Target, a bacterial DUF488 family protein: MNIQIKRIYTAPSPSDGTRILVDRLWPRGLKKEDAKIDFWAKDVTPSNELRKWYHEDMEHRWDEFQRRYQNELNEHHEQLEQLRGMMEDKKVTLLTAAKNELRNHVIILKQLLEK

Starting binder, a nanobody (VHH): QVQLQESGGGLVQPGGSLRLSCAASGFTFSSYLMYWVRQAPEKGLEWVSTILGDASNTYYKDSVKGRFTVSRDNAKNTLYLQMNSLKPEDAAQYYCATYVYTDGGYEEYRGQGTQVTVSS

Computed backbone of the complex, before any changes:
């Protein structure tokens, strides 16, 4: 699989392939027509409750966030299979507004999609 | 009001063909990707196929590649699934689905489904 992660605010590139937004909330300040998003995969994003809980103390809650998010993902097998199918023969770019490139939910989602 | 209505299911023998249709209304059909999911008795939902809003790309679950073809007619607001070389494991209730942004937010909509039965 060829999965790239980019911030949604980085300019779209032809090399992005299929562009999939994986944030629960729409990116602030971005018009839908300008985002160039092929699919908004909301169901595989952390719940609002989990997102709020994590953001209260991101420094100390990363390990537990990973466990809770993986548990939530187990309830969305159908959308996970859809995403895997869209990635099989084509490049996919997972898009997020998250600033921390090393510790965000998309890192976890990418690992699960890759196995 | 978003509405999706599947049709075209039925009983076929192994190796047979069916064409499913999905009539869509209540949203700008050509702006949204569409997908097919299916559910066999006592099993969870299974993704089958996806087509982008402008039909520029199609995607398939491995077990149906080469046998199923998804297509759309954006002038008629209709999604299709051509199913060839049907196998017993393809028997399921088939649903068309999409995510649409409406006054209530961005939500998944699914039709009532159409039954596909494969038996000798």
């Amino acid at each position: 699989m060829n999965i790239q992660i980019k911030r949604i605010y980085t300019a779209p590139s032809p090399s992005d392939g299929t562009r999939i937004l994986v944030d629960r909330l729409w990116p602030r300040g971005l018009k839908k027509e300008d985002a160039k998003i092929d699919f908004w995969a909301k169901d595989v994003t952390p719940s609002n409750e989990l997102r709020k809980w994590y953001h209260e103390d991101m420094e100390h809650r990363w390990d537990e966030f990973q466990r809770r998010y993986q548990n939530e993902l187990n309830e969305h097998h159908e959308q996970l299979e859809q995403l895997r199918g869209m990635m099989e023969d084509k490049k996919v770019t997972l898009l997020t507004a998250a600033k921390n490139e090393l510790r965000n939910h998309v890192i976890i989602l990418k690992q699960l999609l890759e196995k | 009001q978003v509405q999706l209505q599947e049709s075209g299911g039925g009983l076929v023998q192994p190796g047979g063909s069916l064409r499913l249709s999905c009539a869509a209304s209540g949203f700008t059909f050509s702006s949204y990707l569409m997908y097919w999911v299916r559910q066999a008795p006592e099993k969870g939902l299974e993704w089958v196929s996806t087509i982008l809003g402008d039909a520029s790309n199609t995607y398939y679950k491995d077990s149906v590649k080469g046998r199923f073809t998804v297509s759309r007619d954006n002038a008629k607001n209709t999604l299709y699934l051509q199913m060839n070389s049907l196998k017993p494991e393809d028997a399921a209730q088939y649903y068309c689905a999409t995510y649409v942004y409406t006054d209530g937010g961005y939500e998944e909509y699914r039709g009532q489904g159409t039954q596909v039965t494969v038996s000798s």

The site spans a target loop carrying Asp38, Phe39, Trp40, Lys42 and Asp43, a helical stretch from Glu78 to Glu88, and neighbouring target residues including Thr18, Lys32 and Lys90. The nanobody meets it with all three CDR loops and part of its framework. Numbering is sequential along each chain and follows no antibody scheme. All structures and binding effects here are computed predictions, not experimental measurements.

Problem: Is Leu33Tyr, in the binder's CDR1, predicted to be a gain-of-affinity substitution?

Solution: No, it reduces predicted affinity. Leu33 rests against target Phe39, a natural hydrophobic pairing. With tyrosine the binder has no reliable placement, perhaps because the larger ring crowds this spot. The starting design remains the incumbent, the best so far and the basis for the next round.

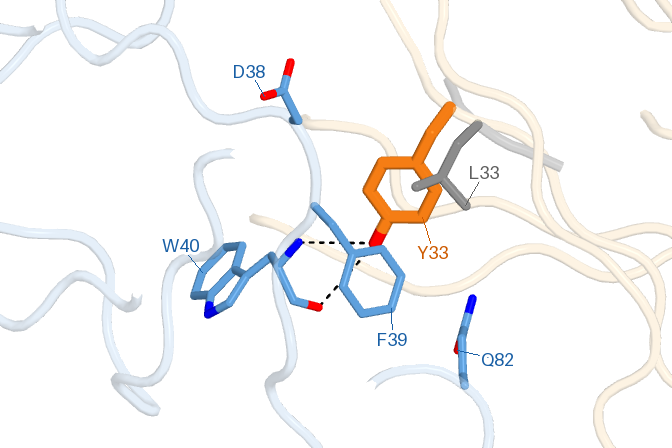
Binder Leu33Tyr, with the old side chain gray, the new one orange, and target Asp38, Phe39, Trp40 and Gln82 blue. The close-ups each come from a single predicted structure, whose polar contacts are dashed; the description keeps to bonds found in a majority of the models.

Problem: Our budget covers only variants predicted to improve binding. Does Glu108Arg, in CDR3, qualify?

Solution: It qualifies; predicted binding goes up. Glu108 holds a negative charge near the target's acidic Asp43 and Glu78. Arginine reverses that charge and forms a salt bridge with Asp43, plausibly turning repulsion into attraction. This variant becomes the incumbent.

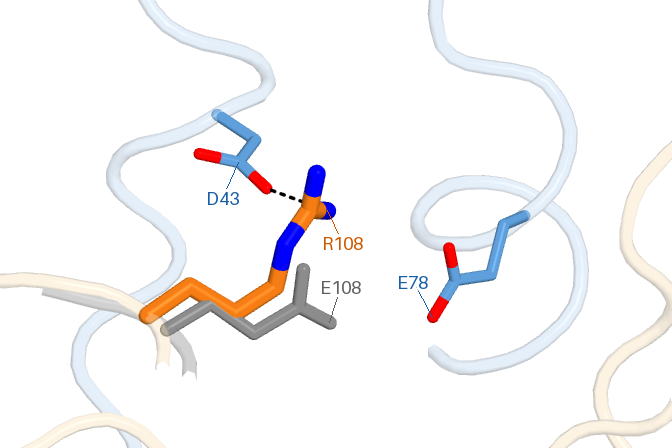
Binder Glu108Arg with target Asp43 and Glu78.

Problem: Does Leu52Trp, in CDR2, strengthen modelled binding to the target?

Solution: No, modelled binding gets far weaker. Leu52 only grazes target Asp38 and Met86, and tryptophan leaves the docking uncertain. A light contact apparently does not mean there is room for a bulky indole. Leucine stays.

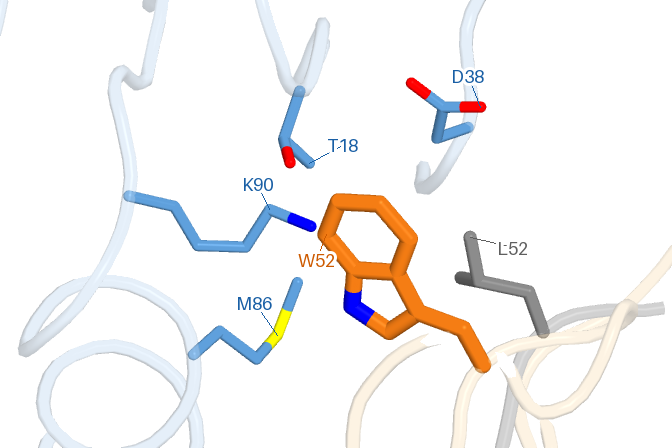
Binder Leu52Trp with target Thr18, Asp38, Met86 and Lys90.

Problem: Relative to the incumbent, is the CDR3 variant Tyr99Leu predicted to bind more tightly or more loosely?

Solution: Far more loosely, by the prediction. Tyr99 lies against target Phe39 and Asp43 and hydrogen-bonds to Asp43 and Gln79. Leucine offers neither an aromatic ring nor a hydroxyl, which may be why no dependable complex emerges. Tyrosine stays.

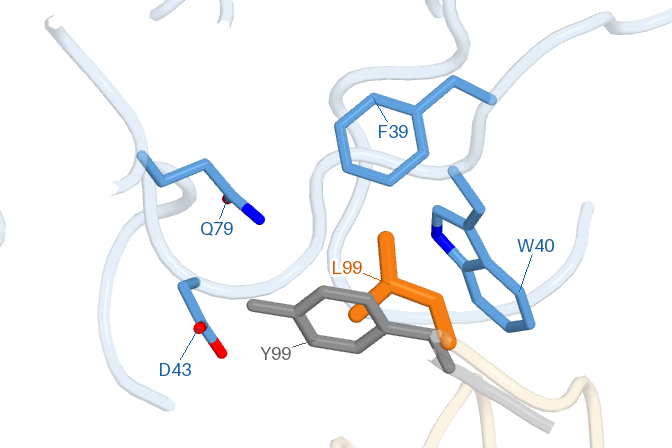
Binder Tyr99Leu with target Phe39, Trp40, Asp43 and Gln79.

Problem: Should we expect a gain of affinity from Leu52Gly in CDR2?

Solution: No, expected affinity falls sharply. Glycine removes the side chain that brushes target Asp38 and Met86, and the binder's position becomes uncertain. Such faint contacts hardly explain so large a loss; leucine may also support the loop's shape, which flexible glycine could loosen. The incumbent stands.

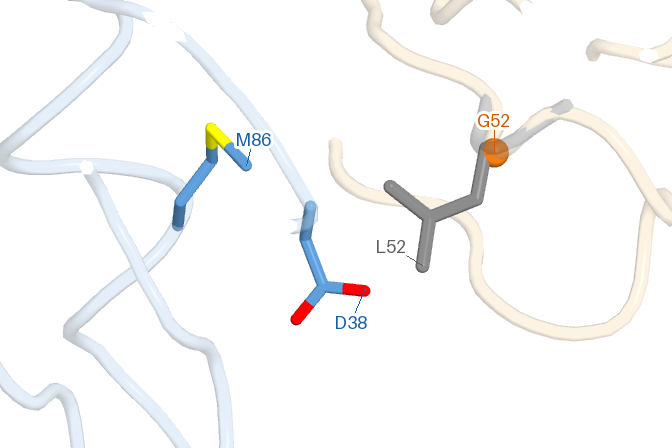
Binder Leu52Gly with target Asp38 and Met86.

Problem: If we pay only for better predicted binding, does Arg108Tyr in CDR3 make the cut?

Solution: It doesn't; predicted binding drops a long way. Neutral tyrosine cannot reproduce arginine's salt bridge with target Asp43, and no trustworthy arrangement appears. Taken with the glutamate result, this suggests that the acidic patch favors a positive partner. Arginine stays.

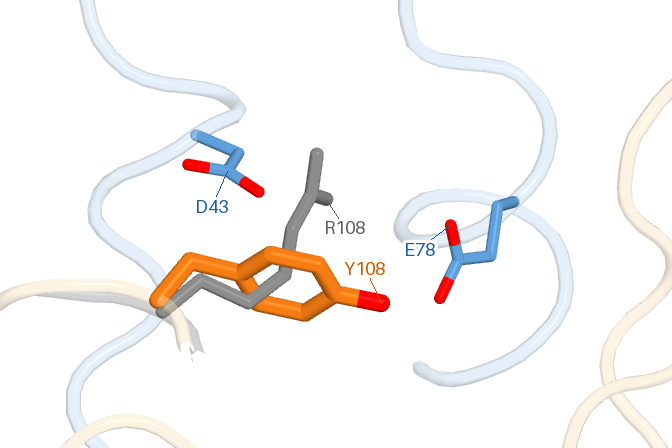
Binder Arg108Tyr with target Asp43 and Glu78.

Problem: Does Thr50Tyr, in CDR2, strengthen the binder's computed hold on the target?

Solution: No, computed binding gets much weaker. Thr50 hydrogen-bonds to Gln82 on the target helix. Tyrosine also has a hydroxyl, but carries it much farther out, on a ring that probably does not fit. The variant cannot be placed with confidence, and threonine stays.

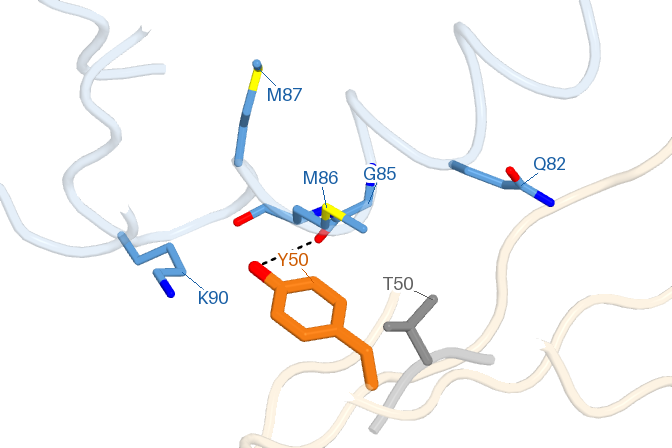
Binder Thr50Tyr with target Gln82, Gly85, Met86, Met87 and Lys90.

Problem: Beside the incumbent, is the CDR3 variant Tyr106Ile a tighter or a looser binder in the model?

Solution: Much looser in the model. Tyr106 hydrogen-bonds to the backbone of target Trp40 and leans on Trp40 and Lys42. Isoleucine's branched hydrocarbon side chain cannot make that bond, a likely reason the docking becomes unreliable. The incumbent is unchanged.

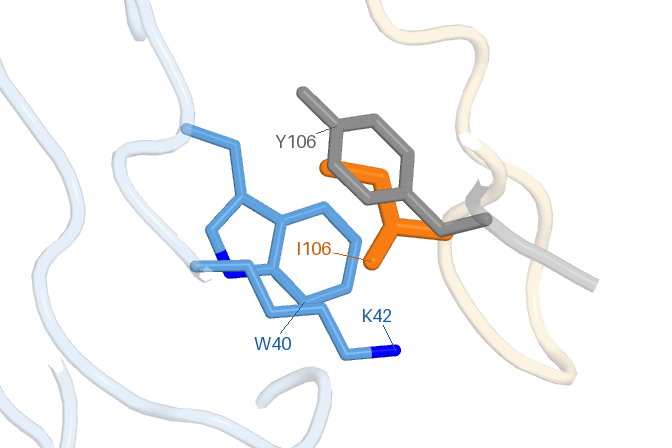
Binder Tyr106Ile with target Trp40 and Lys42.

Problem: Is Asn57Glu, in CDR2, computed to be a gain-of-affinity substitution?

Solution: No, it greatly reduces computed affinity. In the incumbent, Asn57 sits against target Lys90. Glutamate could in principle pair with that lysine, yet no credible binding arrangement results. The contacts do not explain this loss, and asparagine stays.

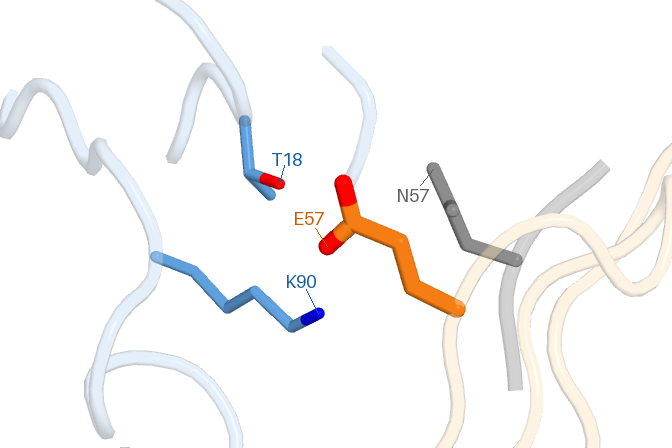
Binder Asn57Glu with target Thr18 and Lys90.

Problem: Only a predicted improvement in binding earns a place in our budget. Does Tyr101Gln, in CDR3, qualify?

Solution: It doesn't; predicted binding is about flat. Tyr101 presses against target Lys32 and Trp40, whereas glutamine merely skims them. That packing seems to add little net benefit in this design. The incumbent keeps its tyrosine.

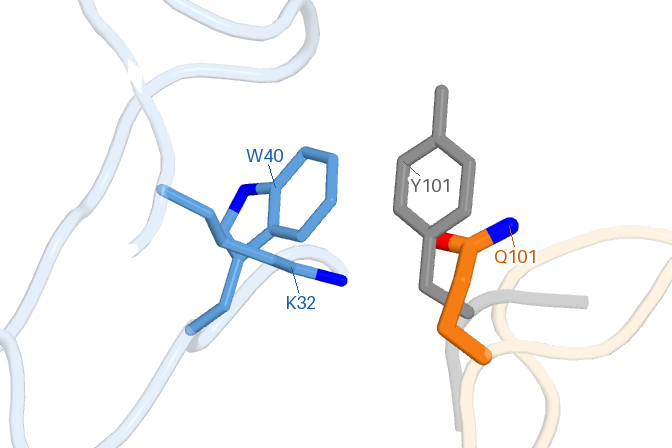
Binder Tyr101Gln with target Lys32 and Trp40.

Problem: Does Tyr59His, in CDR2, strengthen predicted binding?

Solution: No, predicted binding gets weaker. Tyr59 hydrogen-bonds to target Thr18 and rests on Met86. Histidine bonds instead to the backbone of target Gly85 and touches Gly85 and Met86, while binder Leu33 also reaches Met86. Despite these new contacts, the smaller, more polar ring may suit the surface around the methionine less well. The incumbent stands.

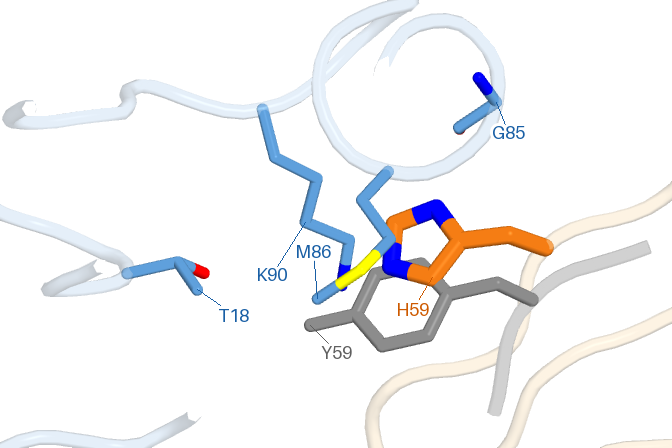
Binder Tyr59His with target Thr18, Gly85, Met86 and Lys90.

Problem: Relative to the incumbent, do we expect Tyr106Arg in CDR3 to give a tighter or a looser binder?

Solution: Looser, the model says. The binder adopts a different pose, and residue 106 leaves target Trp40 and Lys42 to lie against target Arg84. Trading a backbone hydrogen bond for a neighbour of like charge is probably unfavorable, though the changed pose makes a single cause hard to assign. The substitution is dropped.

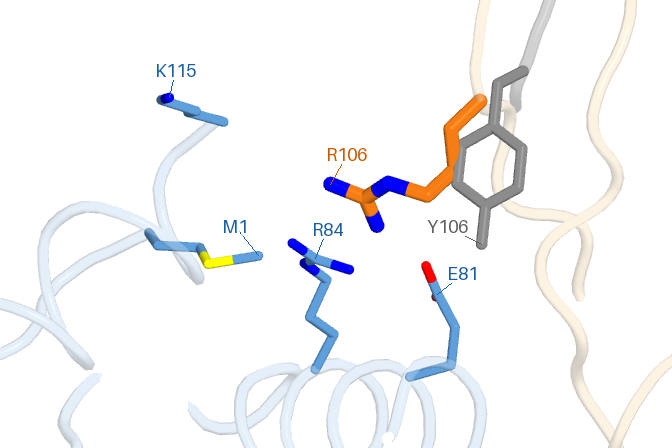
Binder Tyr106Arg with target Met1, Glu81, Arg84 and Lys115.

Problem: Does Tyr99Gly, in CDR3, bring a gain in modelled affinity?

Solution: No, modelled affinity falls steeply. Glycine has nothing to replace tyrosine's packing against target Phe39 and Asp43 or its hydrogen bonds to Asp43 and Gln79, and it may slacken the loop too. The complex is left poorly defined, and tyrosine stays.

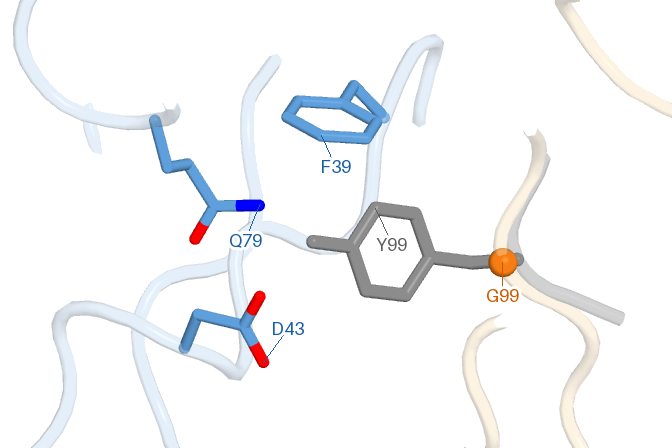
Binder Tyr99Gly with target Phe39, Asp43 and Gln79.

Problem: With funds only for variants expected to bind better, can we include Tyr99Val in CDR3?

Solution: We cannot; expected binding goes far down. Valine is short and nonpolar, unable to bond to target Asp43 or Gln79 and unlikely to cover Phe39 as tyrosine does. As with leucine and glycine, no reliable pose results. Tyrosine stays, although these variants do not separate the value of its ring from that of its hydroxyl.

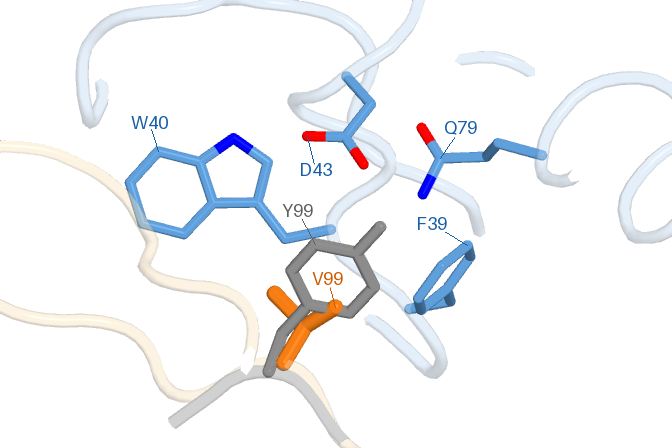
Binder Tyr99Val with target Phe39, Trp40, Asp43 and Gln79.

Problem: Does Tyr59Phe, in CDR2, strengthen computed binding to the target?

Solution: Yes, it strengthens computed binding. Removing the hydroxyl ends the hydrogen bond to target Thr18, and the ring now nestles against Thr18, Met86 and Lys90. The gain comes even though binder Lys65 loses its salt bridge with target Glu88. Together with the histidine result, this suggests a preference for a nonpolar ring. Phe59 joins Arg108 in the incumbent.

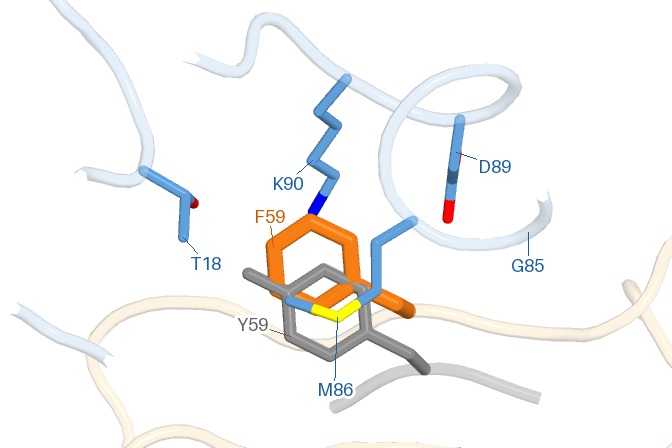
Binder Tyr59Phe with target Thr18, Gly85, Met86, Asp89 and Lys90.

Problem: Compared with this incumbent, is the CDR3 variant Tyr106Gln predicted to be a tighter or a looser binder?

Solution: Tighter, by the prediction. Glutamine preserves the hydrogen bond to the target's Trp40 backbone and the packing against Trp40 and Lys42. Elsewhere, binder Tyr32 now touches and hydrogen-bonds to target Lys32, and binder Tyr101 reaches target Trp26. A slimmer, neutral side chain may keep the anchor while letting nearby loops settle closer. Gln106 enters the incumbent.

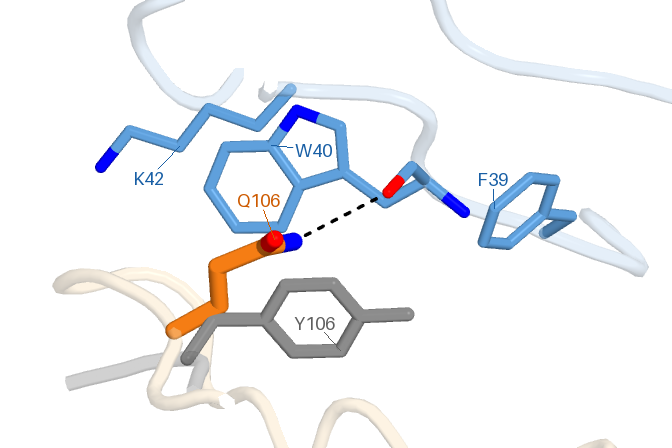
Binder Tyr106Gln with target Phe39, Trp40 and Lys42.

Problem: Is Gln106Leu, in CDR3, a gain-of-affinity substitution in the model?

Solution: No, it sharply reduces modelled affinity. Leucine is close to glutamine in size but lacks the amide that bonds to the target's Trp40 backbone, and the binder's placement becomes doubtful. This echoes isoleucine and points to the importance of that bond. Glutamine stays.

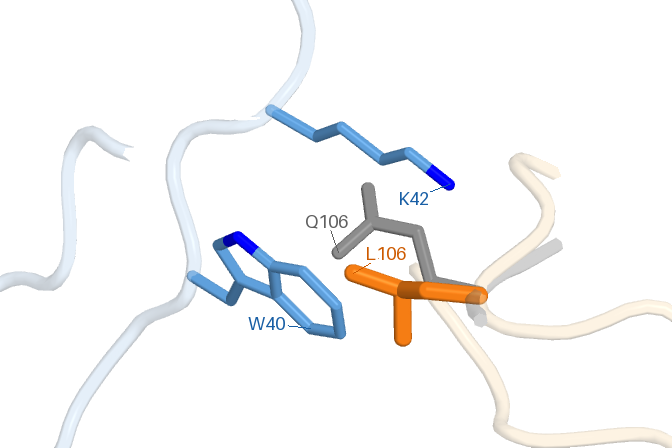
Binder Gln106Leu with target Trp40 and Lys42.

Problem: Our budget still demands better predicted binding. Does Leu52His, in CDR2, qualify?

Solution: It doesn't; predicted binding goes down a great deal. Leu52 rests on target Asp38 in this incumbent, and histidine keeps that contact while adding target Thr18. However, binder Tyr35 loses its hydrogen bond to target Glu78, and binder Asn57 its packing against target Lys90. Accommodating the ring may disturb the wider interface. Leucine stays.

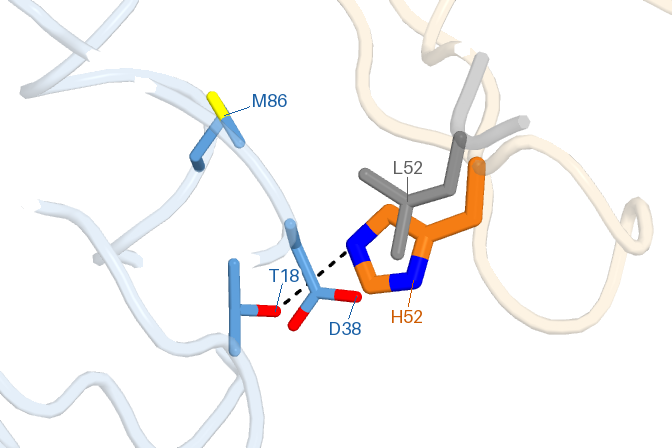
Binder Leu52His with target Thr18, Asp38 and Met86.

The best design of the series carries Tyr59Phe, Tyr106Gln and Glu108Arg. It is predicted to bind far better than the start, and its interface is modelled with confidence.

Its sequence: QVQLQESGGGLVQPGGSLRLSCAASGFTFSSYLMYWVRQAPEKGLEWVSTILGDASNTFYKDSVKGRFTVSRDNAKNTLYLQMNSLKPEDAAQYYCATYVYTDGGQERYRGQGTQVTVSS

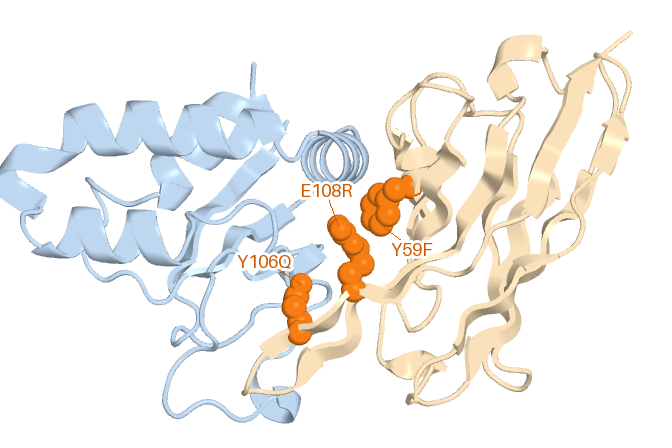
The whole final complex, with the target pale blue, the binder pale orange and the side chains that differ from the start as orange spheres.

What, then, does this target want from a binder? In CDR3, the predictions favor tyrosine at 99, to cover target Phe39 and bond to Asp43 and Gln79, and positively charged arginine at 108, facing target Asp43. At 106 they favor a neutral side chain that can hydrogen-bond to the target's Trp40 backbone, with glutamine ahead of tyrosine. Binder position 101 looks more forgiving, at least toward glutamine.

In the other loops, they favor a nonpolar aromatic ring at 59 against target Met86, along with the binder's existing Leu33, Thr50, Leu52 and Asn57. The framework also contributes modelled contacts, untested by substitution: binder Trp47 lies along the target helix, while binder Lys65 and Arg110 pair with acidic target residues.

The predictions argue against larger rings at binder positions 33, 50 and 52, glycine at 52, glutamate at 57 and histidine at 59. They also disfavor glycine or aliphatic side chains at 99, aliphatic side chains or arginine at 106, and giving up the positive charge at 108.